# Minibinder substitutions against a GrpB family protein

The target is a GrpB family protein from Actinomycetes.

Target sequence: MTIAEPDERWAALGRQACVVLAPLFAEIEHVGSTAVPGLPAKPVIDLMASLEDLDDVNDDALETLGYRMVRTDMPERLFYRREDYDSTAYHLHVVTAESWPTRNERLLRDHLLDHPADRDRYAALKRELMDAHGPGDAYTRGKTALIQELTDAARAERGLPSVPVWEE

Starting binder: QDFDDDDSDDEIIKRILEILRKILLDLLFDAHENQKAKGKGGNSEDKKIQKILIRLLVIINQLLYAGSDDDDWDEDDFFDIWA

A model of the two together, with the target as the first chain:
Amino acid sequence: MTIAEPDERWAALGRQACVVLAPLFAEIEHVGSTAVPGLPAKPVIDLMASLEDLDDVNDDALETLGYRMVRTDMPERLFYRREDYDSTAYHLHVVTAESWPTRNERLLRDHLLDHPADRDRYAALKRELMDAHGPGDAYTRGKTALIQELTDAARAERGLPSVPVWEE
Amino acid sequence: QDFDDDDSDDEIIKRILEILRKILLDLLFDAHENQKAKGKGGNSEDKKIQKILIRLLVIINQLLYAGSDDDDWDEDDFFDIWA
């Protein structure tokens, strides 16, 4: 899957999904690249939601809404996927309410919303990596250094210590 | 519009069901928004509409996922929310 130019529909798709899912969770937000206006991205609507206890997740209600669990090795994080007819994918990450205030996904989204120059740096890097490598592992791993830098900046603004972006 | 006959009947049916699911989810979103605008409790018609939409969604997803394979996407994409 290659990156697409910014699409105004992504914000509406994220909001609609959050509204429909909200009764199932304590918090739910649109995160990731499609949550940042003006940022090219793969057409993936990333959602992050919280529960006090992950054992309370309602798998049947999620399945009814088109979300199916994907098993992962990640502790304290559940993952669900929905795919629409136009290949738009929805990735739902369920995390603990305890972790919610300091989730890097939310902090980095807010940073990119508040810092257009950093958003544009990230957009330029994505295009460069896609041109050089195409979609796949080299593209994904080539972004880690800048994602770490920007996440560190977002955390520092809040007096939070740095943490690795891919290892919690 | 694509009129290619290469698609299997299963692929066409899957696409139709996914379109129907999107329509039903959009209607469910509208029902949630209408209930919120009317205030606490809503009315019995809004609740009936939501129940009907949920029943249709159950049927659609049962048809979509009958015998489907759950593991056909790249694990590396799981953590690339900044793609």

All structures and binding effects described here were computed, and none was measured.

## I19T and L57R

The variant with I19T and L57R ranked worse than the starting design, the initial reference, and could not be placed reliably on the target. Binder Ile19 (helix 1) had rested on target Tyr85, and Leu57 (helix 2) on target Thr64. Both substitutions made these contact points more polar, which may have cost hydrophobic packing.

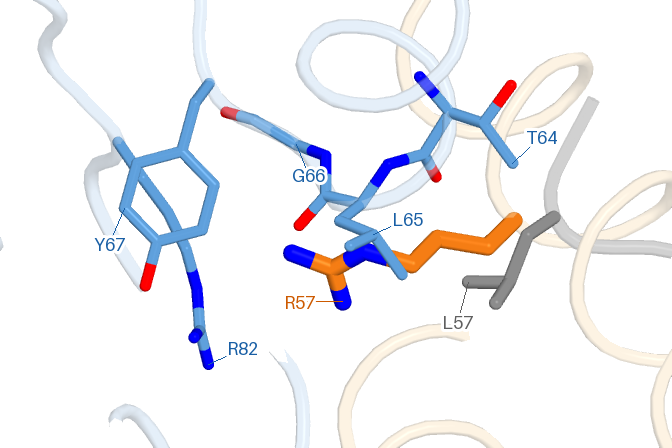
L57R laid onto the earlier design's pose near target Thr64, Leu65 and Arg82, with the old side chain gray, the new one orange and target residues blue. These views use one predicted model apiece and draw its polar contacts as dashes; the text goes by what most predictions agree on, which may be fewer bonds.

## E18P and I19Y

Combining E18P with I19Y gave a binder expected to be weaker, with an uncertain pose. Both helix 1 residues had lain against target Tyr85. Proline disrupts helical hydrogen bonding, and tyrosine may have been too bulky to replace Ile19.

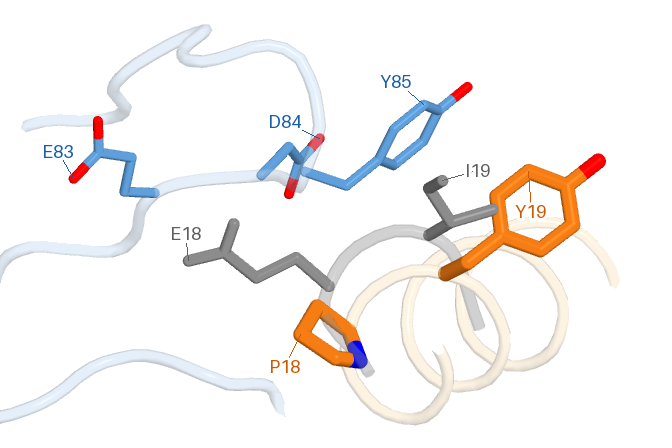
E18P and I19Y beside target Glu83, Asp84 and Tyr85.

## F78L and A83L

With F78L and A83L, the design ranked about level with the reference, which was retained. In helix 3, Leu78 met target Thr72, Met74 and Phe79 just as phenylalanine had, suggesting that this patch did not require an aromatic ring. Terminal Leu83 stayed against target Lys42 but lost backbone hydrogen bonds to it and to Tyr139.

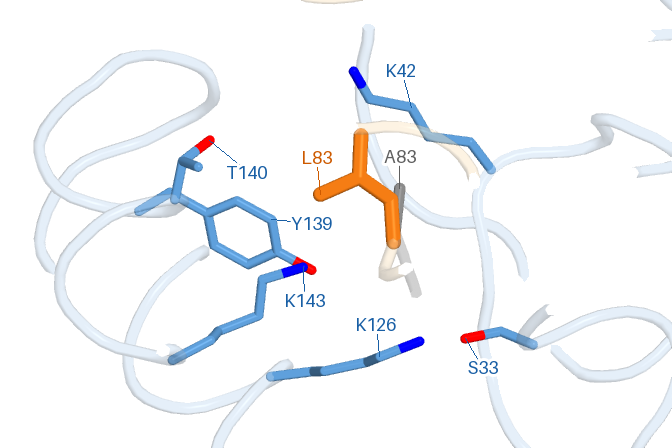
A83L among target Lys42, Lys126 and Tyr139.

## E33D and I81A

The E33D and I81A variant was predicted to bind more weakly, and its position was unresolved. Binder Glu33 (helix 1) had only grazed target Arg15 and Val19, whereas Ile81 (helix 3) had nestled against target Asp46, His93 and Glu105. Alanine may have left that space underfilled, though the substitutions were not separated.

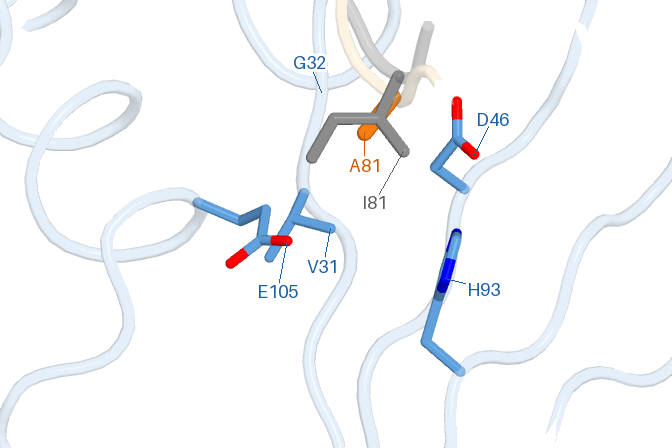
I81A near target Asp46, His93 and Glu105.

## D26A and Y65F

D26A together with Y65F ranked worse and yielded no dependable pose. Binder Asp26 (helix 1) had brushed target Gln16, and Tyr65 (helix 2) had leaned on target Arg68. Phenylalanine keeps the ring, so these contacts offer little explanation.

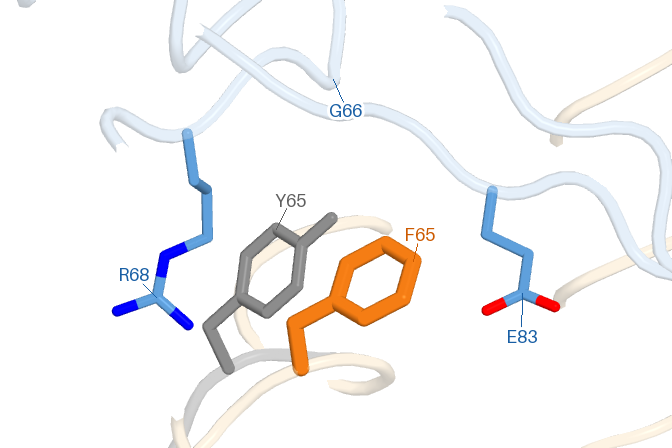
Y65F laid onto the earlier design's pose near target Gly66, Arg68 and Glu83.

## R21H and K22Y

Introducing R21H and K22Y into helix 1 weakened predicted binding and left the placement in doubt. Binder Arg21 had touched target Gly66 and hydrogen bonded to the Glu83 backbone, while Lys22 lay along target Tyr85. Rings may have lacked the reach or flexibility of those long, basic side chains.

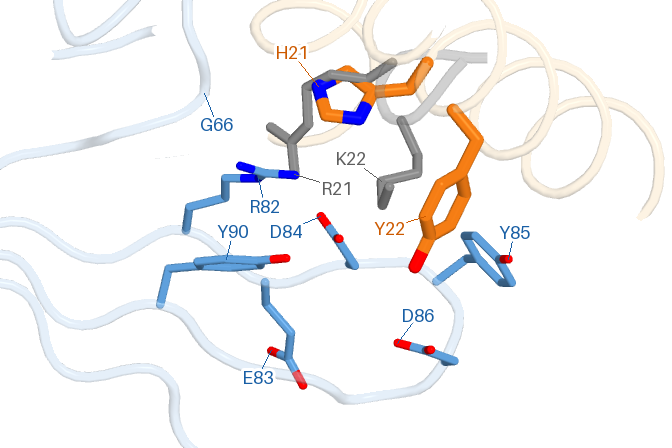
R21H and K22Y laid onto the earlier design's pose near target Gly66, Glu83 and Tyr85.

## K22I and F78L

The K22I and F78L pair ranked below the reference, without a settled pose. Binder Lys22 had met target Tyr85, and Phe78 the patch around target Met74. Since Leu78 had been tolerated alongside A83L, suspicion fell on exchanging flexible lysine for branched isoleucine.

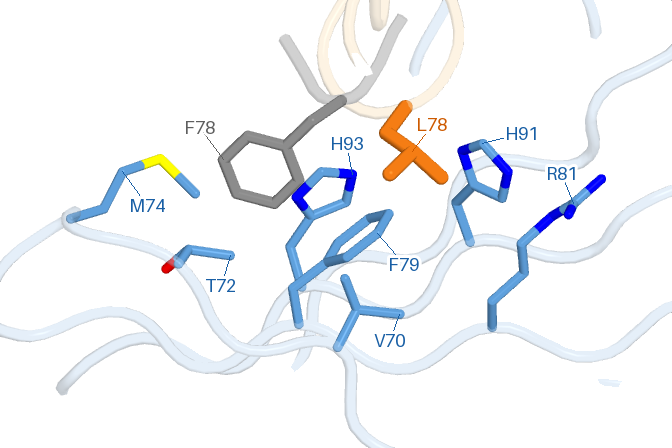
F78L near target Thr72, Met74 and Phe79.

## N61I and F78E

A design carrying N61I and F78E was expected to be a weaker binder, and its docking was uncertain. Binder Asn61 (helix 2) had hydrogen bonded to the backbone of target Glu63 and Thr64, which an isoleucine side chain cannot do. Glu78 brought charge to a position facing a largely nonpolar patch, so either change could have hurt.

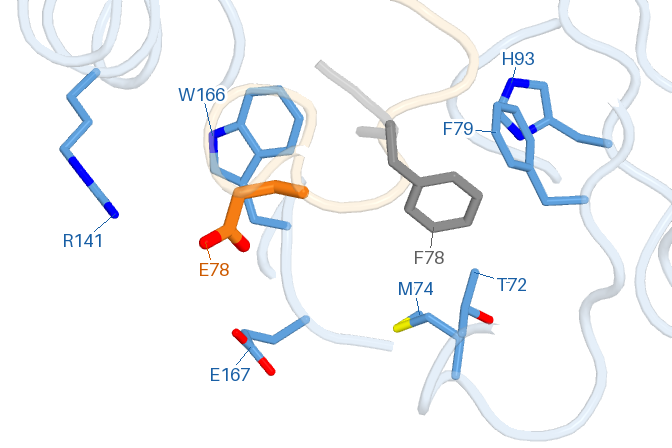
F78E laid onto the earlier design's pose near target Thr72, Met74 and Phe79.

## L25E and N61H

L25E with N61H also ranked worse, with no trustworthy placement. Binder Leu25 (helix 1) had made a hydrophobic contact with target Leu65, a poor partner for glutamate. Histidine can hydrogen bond, but may not have matched the geometry of Asn61 against the target backbone.

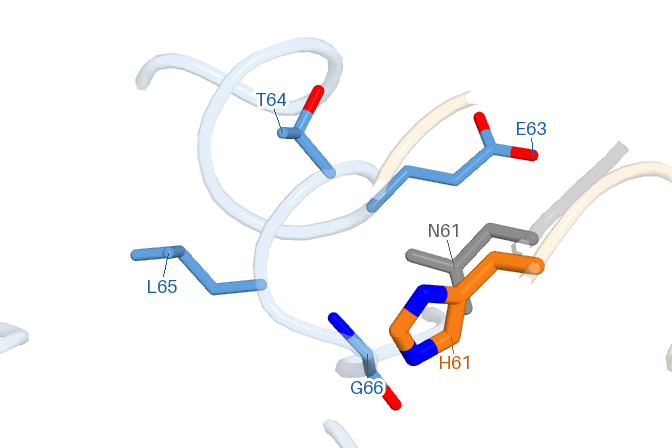
N61H laid onto the earlier design's pose near target Glu63 and Thr64.

## R21K and I81L

After R21K and I81L, binding was predicted to be weaker and the pose was unclear. Lysine keeps the charge of binder Arg21 but lacks its guanidinium group, which had faced the target Glu83 backbone. Leucine branches differently from Ile81 and may have fitted less well beside target His93.

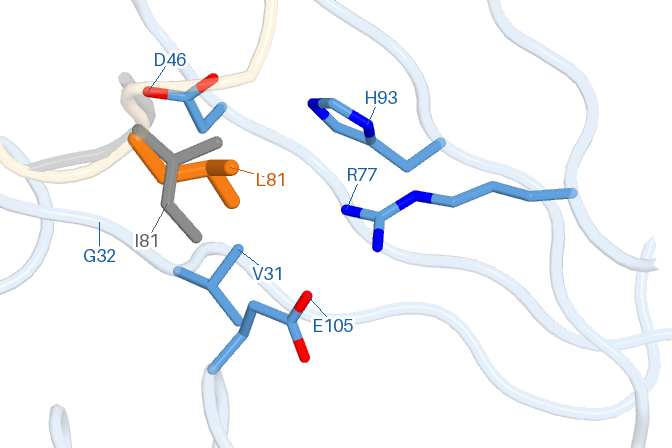
I81L near target Asp46, His93 and Glu105.

## R15Q and I54V

The variant with R15Q and I54V ranked worse and could not be positioned with confidence. Binder Arg15 (helix 1) had lain on target Tyr85, and Ile54 (helix 2) on target Thr64. Both replacements are shorter and may have loosened those contacts.

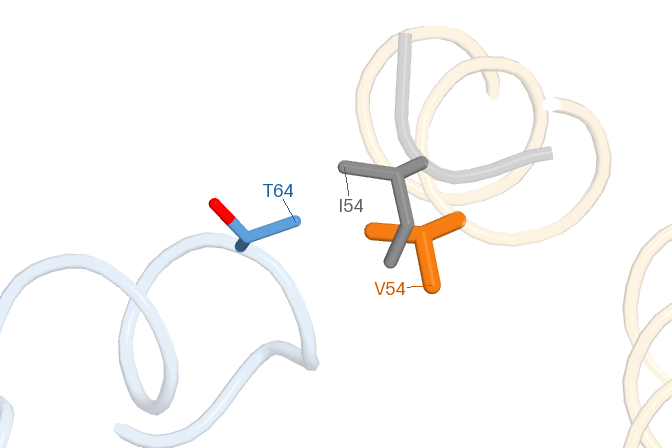
I54V beside target Thr64.

## D76A and I81T

D76A and I81T, both in helix 3, left predicted binding about unchanged, and neither was kept. Ala76 removed a negative charge near target Asp137. Thr81 preserved isoleucine's contacts with target Asp46, His93 and Glu105, perhaps because both side chains branch at the beta carbon.

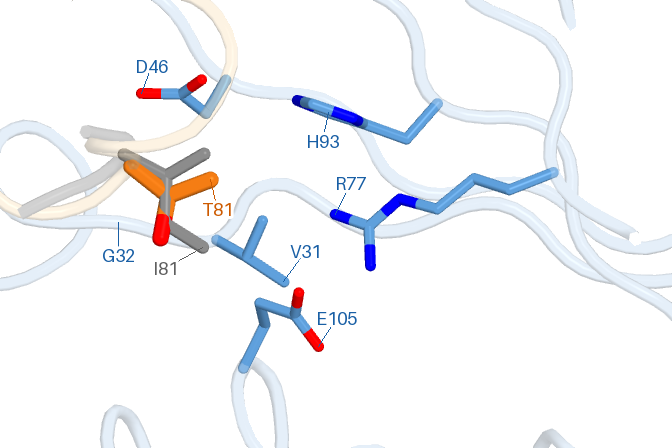
I81T among target Asp46, His93 and Glu105.

## F78L and W82Y

The F78L and W82Y variant was predicted to bind more tightly and became the reference. Leu78 again held the patch around target Met74. In helix 3, binder Trp82 had spanned target residues including Gly32, Ser33, Leu108 and Tyr122. The smaller Tyr82 sat against Glu105, Leu108 and Ile147, keeping a backbone hydrogen bond to Tyr122.

Binder Asp77 and Asp80 gained salt bridges to target Arg81 and Lys42, respectively, while Ile81 lost its backbone bond to target Ser33. The helix may have settled into a better position, though neither substitution was tested alone.

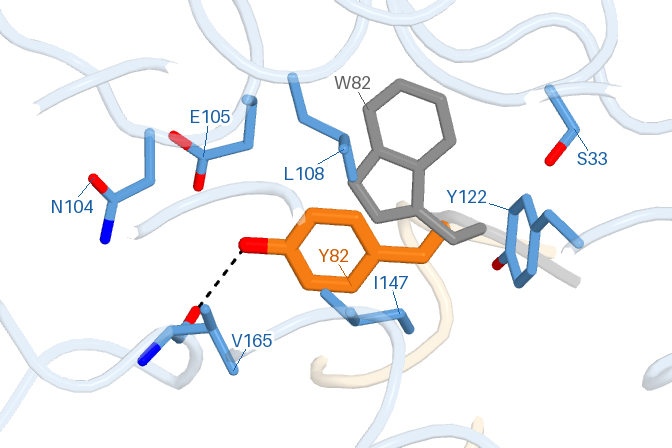
W82Y among target Glu105, Leu108, Tyr122 and Ile147.

## E18L and F79E

Adding E18L and F79E ranked better, and both were carried forward. Binder Glu18 had touched only target Tyr85, whereas Leu18 also reached Glu83 and Asp84. Removing a negative charge beside those acids plausibly helped, and binder Lys14 gained a salt bridge to Glu83. In helix 3, Glu79 kept phenylalanine's contact with target Trp166 and added Thr140, so it may also have contributed.

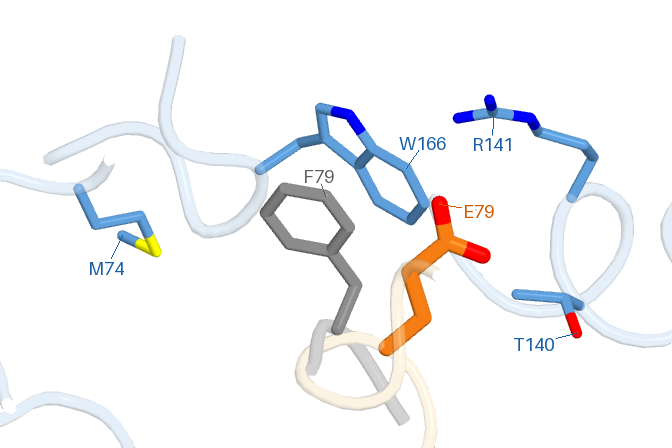
F79E near target Thr140 and Trp166.

## D70V and A83N

The D70V and A83N variant ranked about the same and was not adopted. In the binder's loop, Val70 exchanged a salt bridge with target Arg68 for contact with Met69. Asn83 gained a hydrogen bond to target Asp46 but lost the backbone bond to Tyr139. These gains and losses may have cancelled.

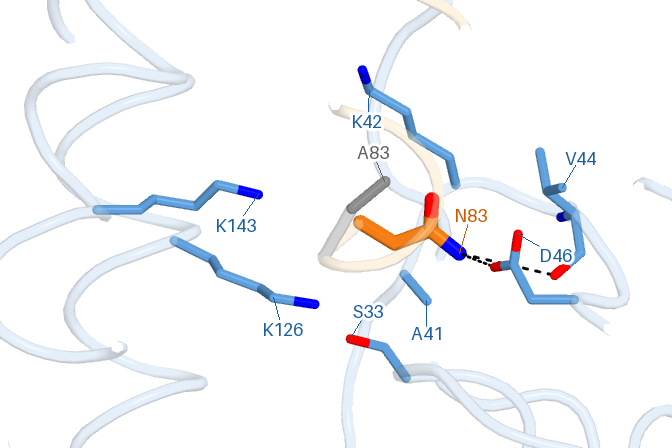
A83N near target Lys42, Asp46 and Lys126.

## K14Q and L25A

With K14Q and L25A in helix 1, the binder was expected to be far weaker, and its pose became unreliable. Glutamine could not maintain the salt bridge from Lys14 to target Glu83. Alanine was probably too small to replace Leu25 against target Leu65 and Arg82.

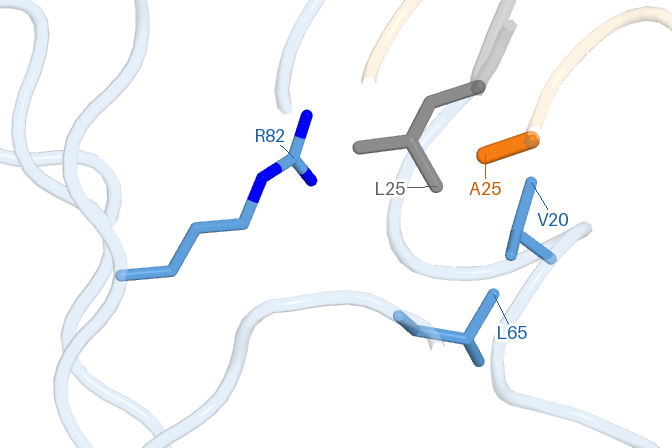
L25A near target Val20, Leu65 and Arg82.

## R21N and N61Q

R21N paired with N61Q ranked far worse. Asn21 only skimmed target Arg82, giving up arginine's hydrogen bond to the Glu83 backbone. The longer Gln61 touched target Thr64 and Gly66 but lost asparagine's bonds to the target backbone, and binder Arg15 lost its bond to the Tyr85 backbone. These losses probably outweighed any relief of repulsion between binder Arg21 and target Arg82.

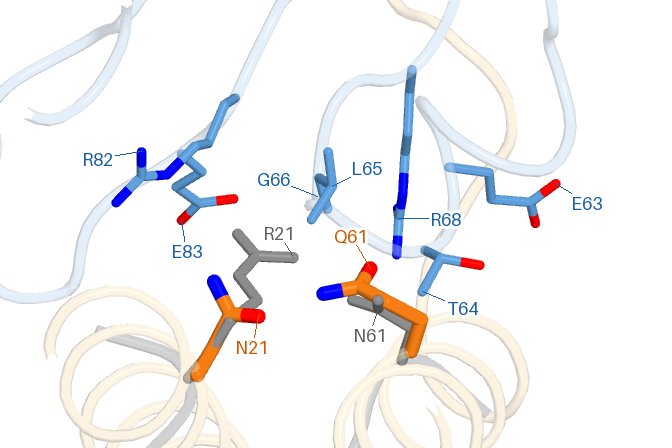
R21N and N61Q near target Glu63, Thr64, Arg82 and Glu83.

## I54L and A83N

The I54L and A83N variant was predicted to bind more tightly and replaced the reference. Leu54 only grazed target Thr64 and Leu65, where isoleucine had rested on Thr64. Asn83 again hydrogen bonded to target Asp46, giving up alanine's contacts with Lys42 and Tyr139. Because A83N had made no net difference with D70V, the contacts do not settle which substitution helped.

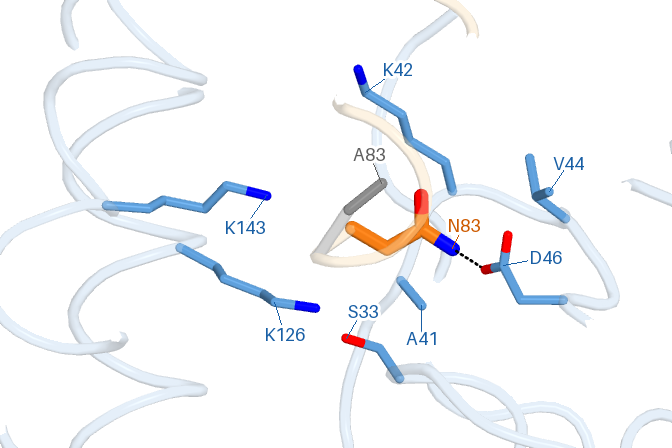
A83N near target Lys42, Asp46 and Lys126.

## What the predictions favor

The best design carried E18L, I54L, F78L, F79E, W82Y and A83N. It ranked far better than the start, with a confidently modelled interface.

Final binder: QDFDDDDSDDEIIKRILLILRKILLDLLFDAHENQKAKGKGGNSEDKKIQKILLRLLVIINQLLYAGSDDDDWDEDDLEDIYN

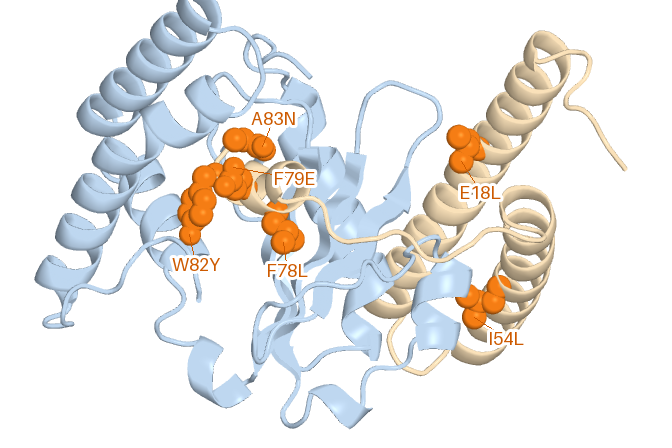
The final complex, with the target pale blue, the binder pale orange and side chains that differ from the start as orange spheres.

Since substitutions came in pairs, preferences at single positions are inferences. Around target Glu83 to Tyr85, the predictions favor basic side chains at binder positions 14, 15, 21 and 22, especially Arg21, and nonpolar ones at 18 and 19. Around target Glu63 to Leu65, they favor hydrophobic Leu25 and Leu57, with Asn61 bonding to the target backbone.

At the binder's C-terminal end, they favor leucine or phenylalanine at 78 for the target Met74 patch, and beta-branched isoleucine or threonine at 81. Tyr82 against target Leu108, Asn83 bonding to target Asp46, and binder Asp77 and Asp80 facing target Arg81 and Lys42 completed this region.

The predictions argue against proline in helix 1, charge at binder positions 25, 57 or 78, and alanine at 25 or 81. Every variant that replaced binder Arg21 or Asn61 ranked worse, even when the replacement was chemically similar.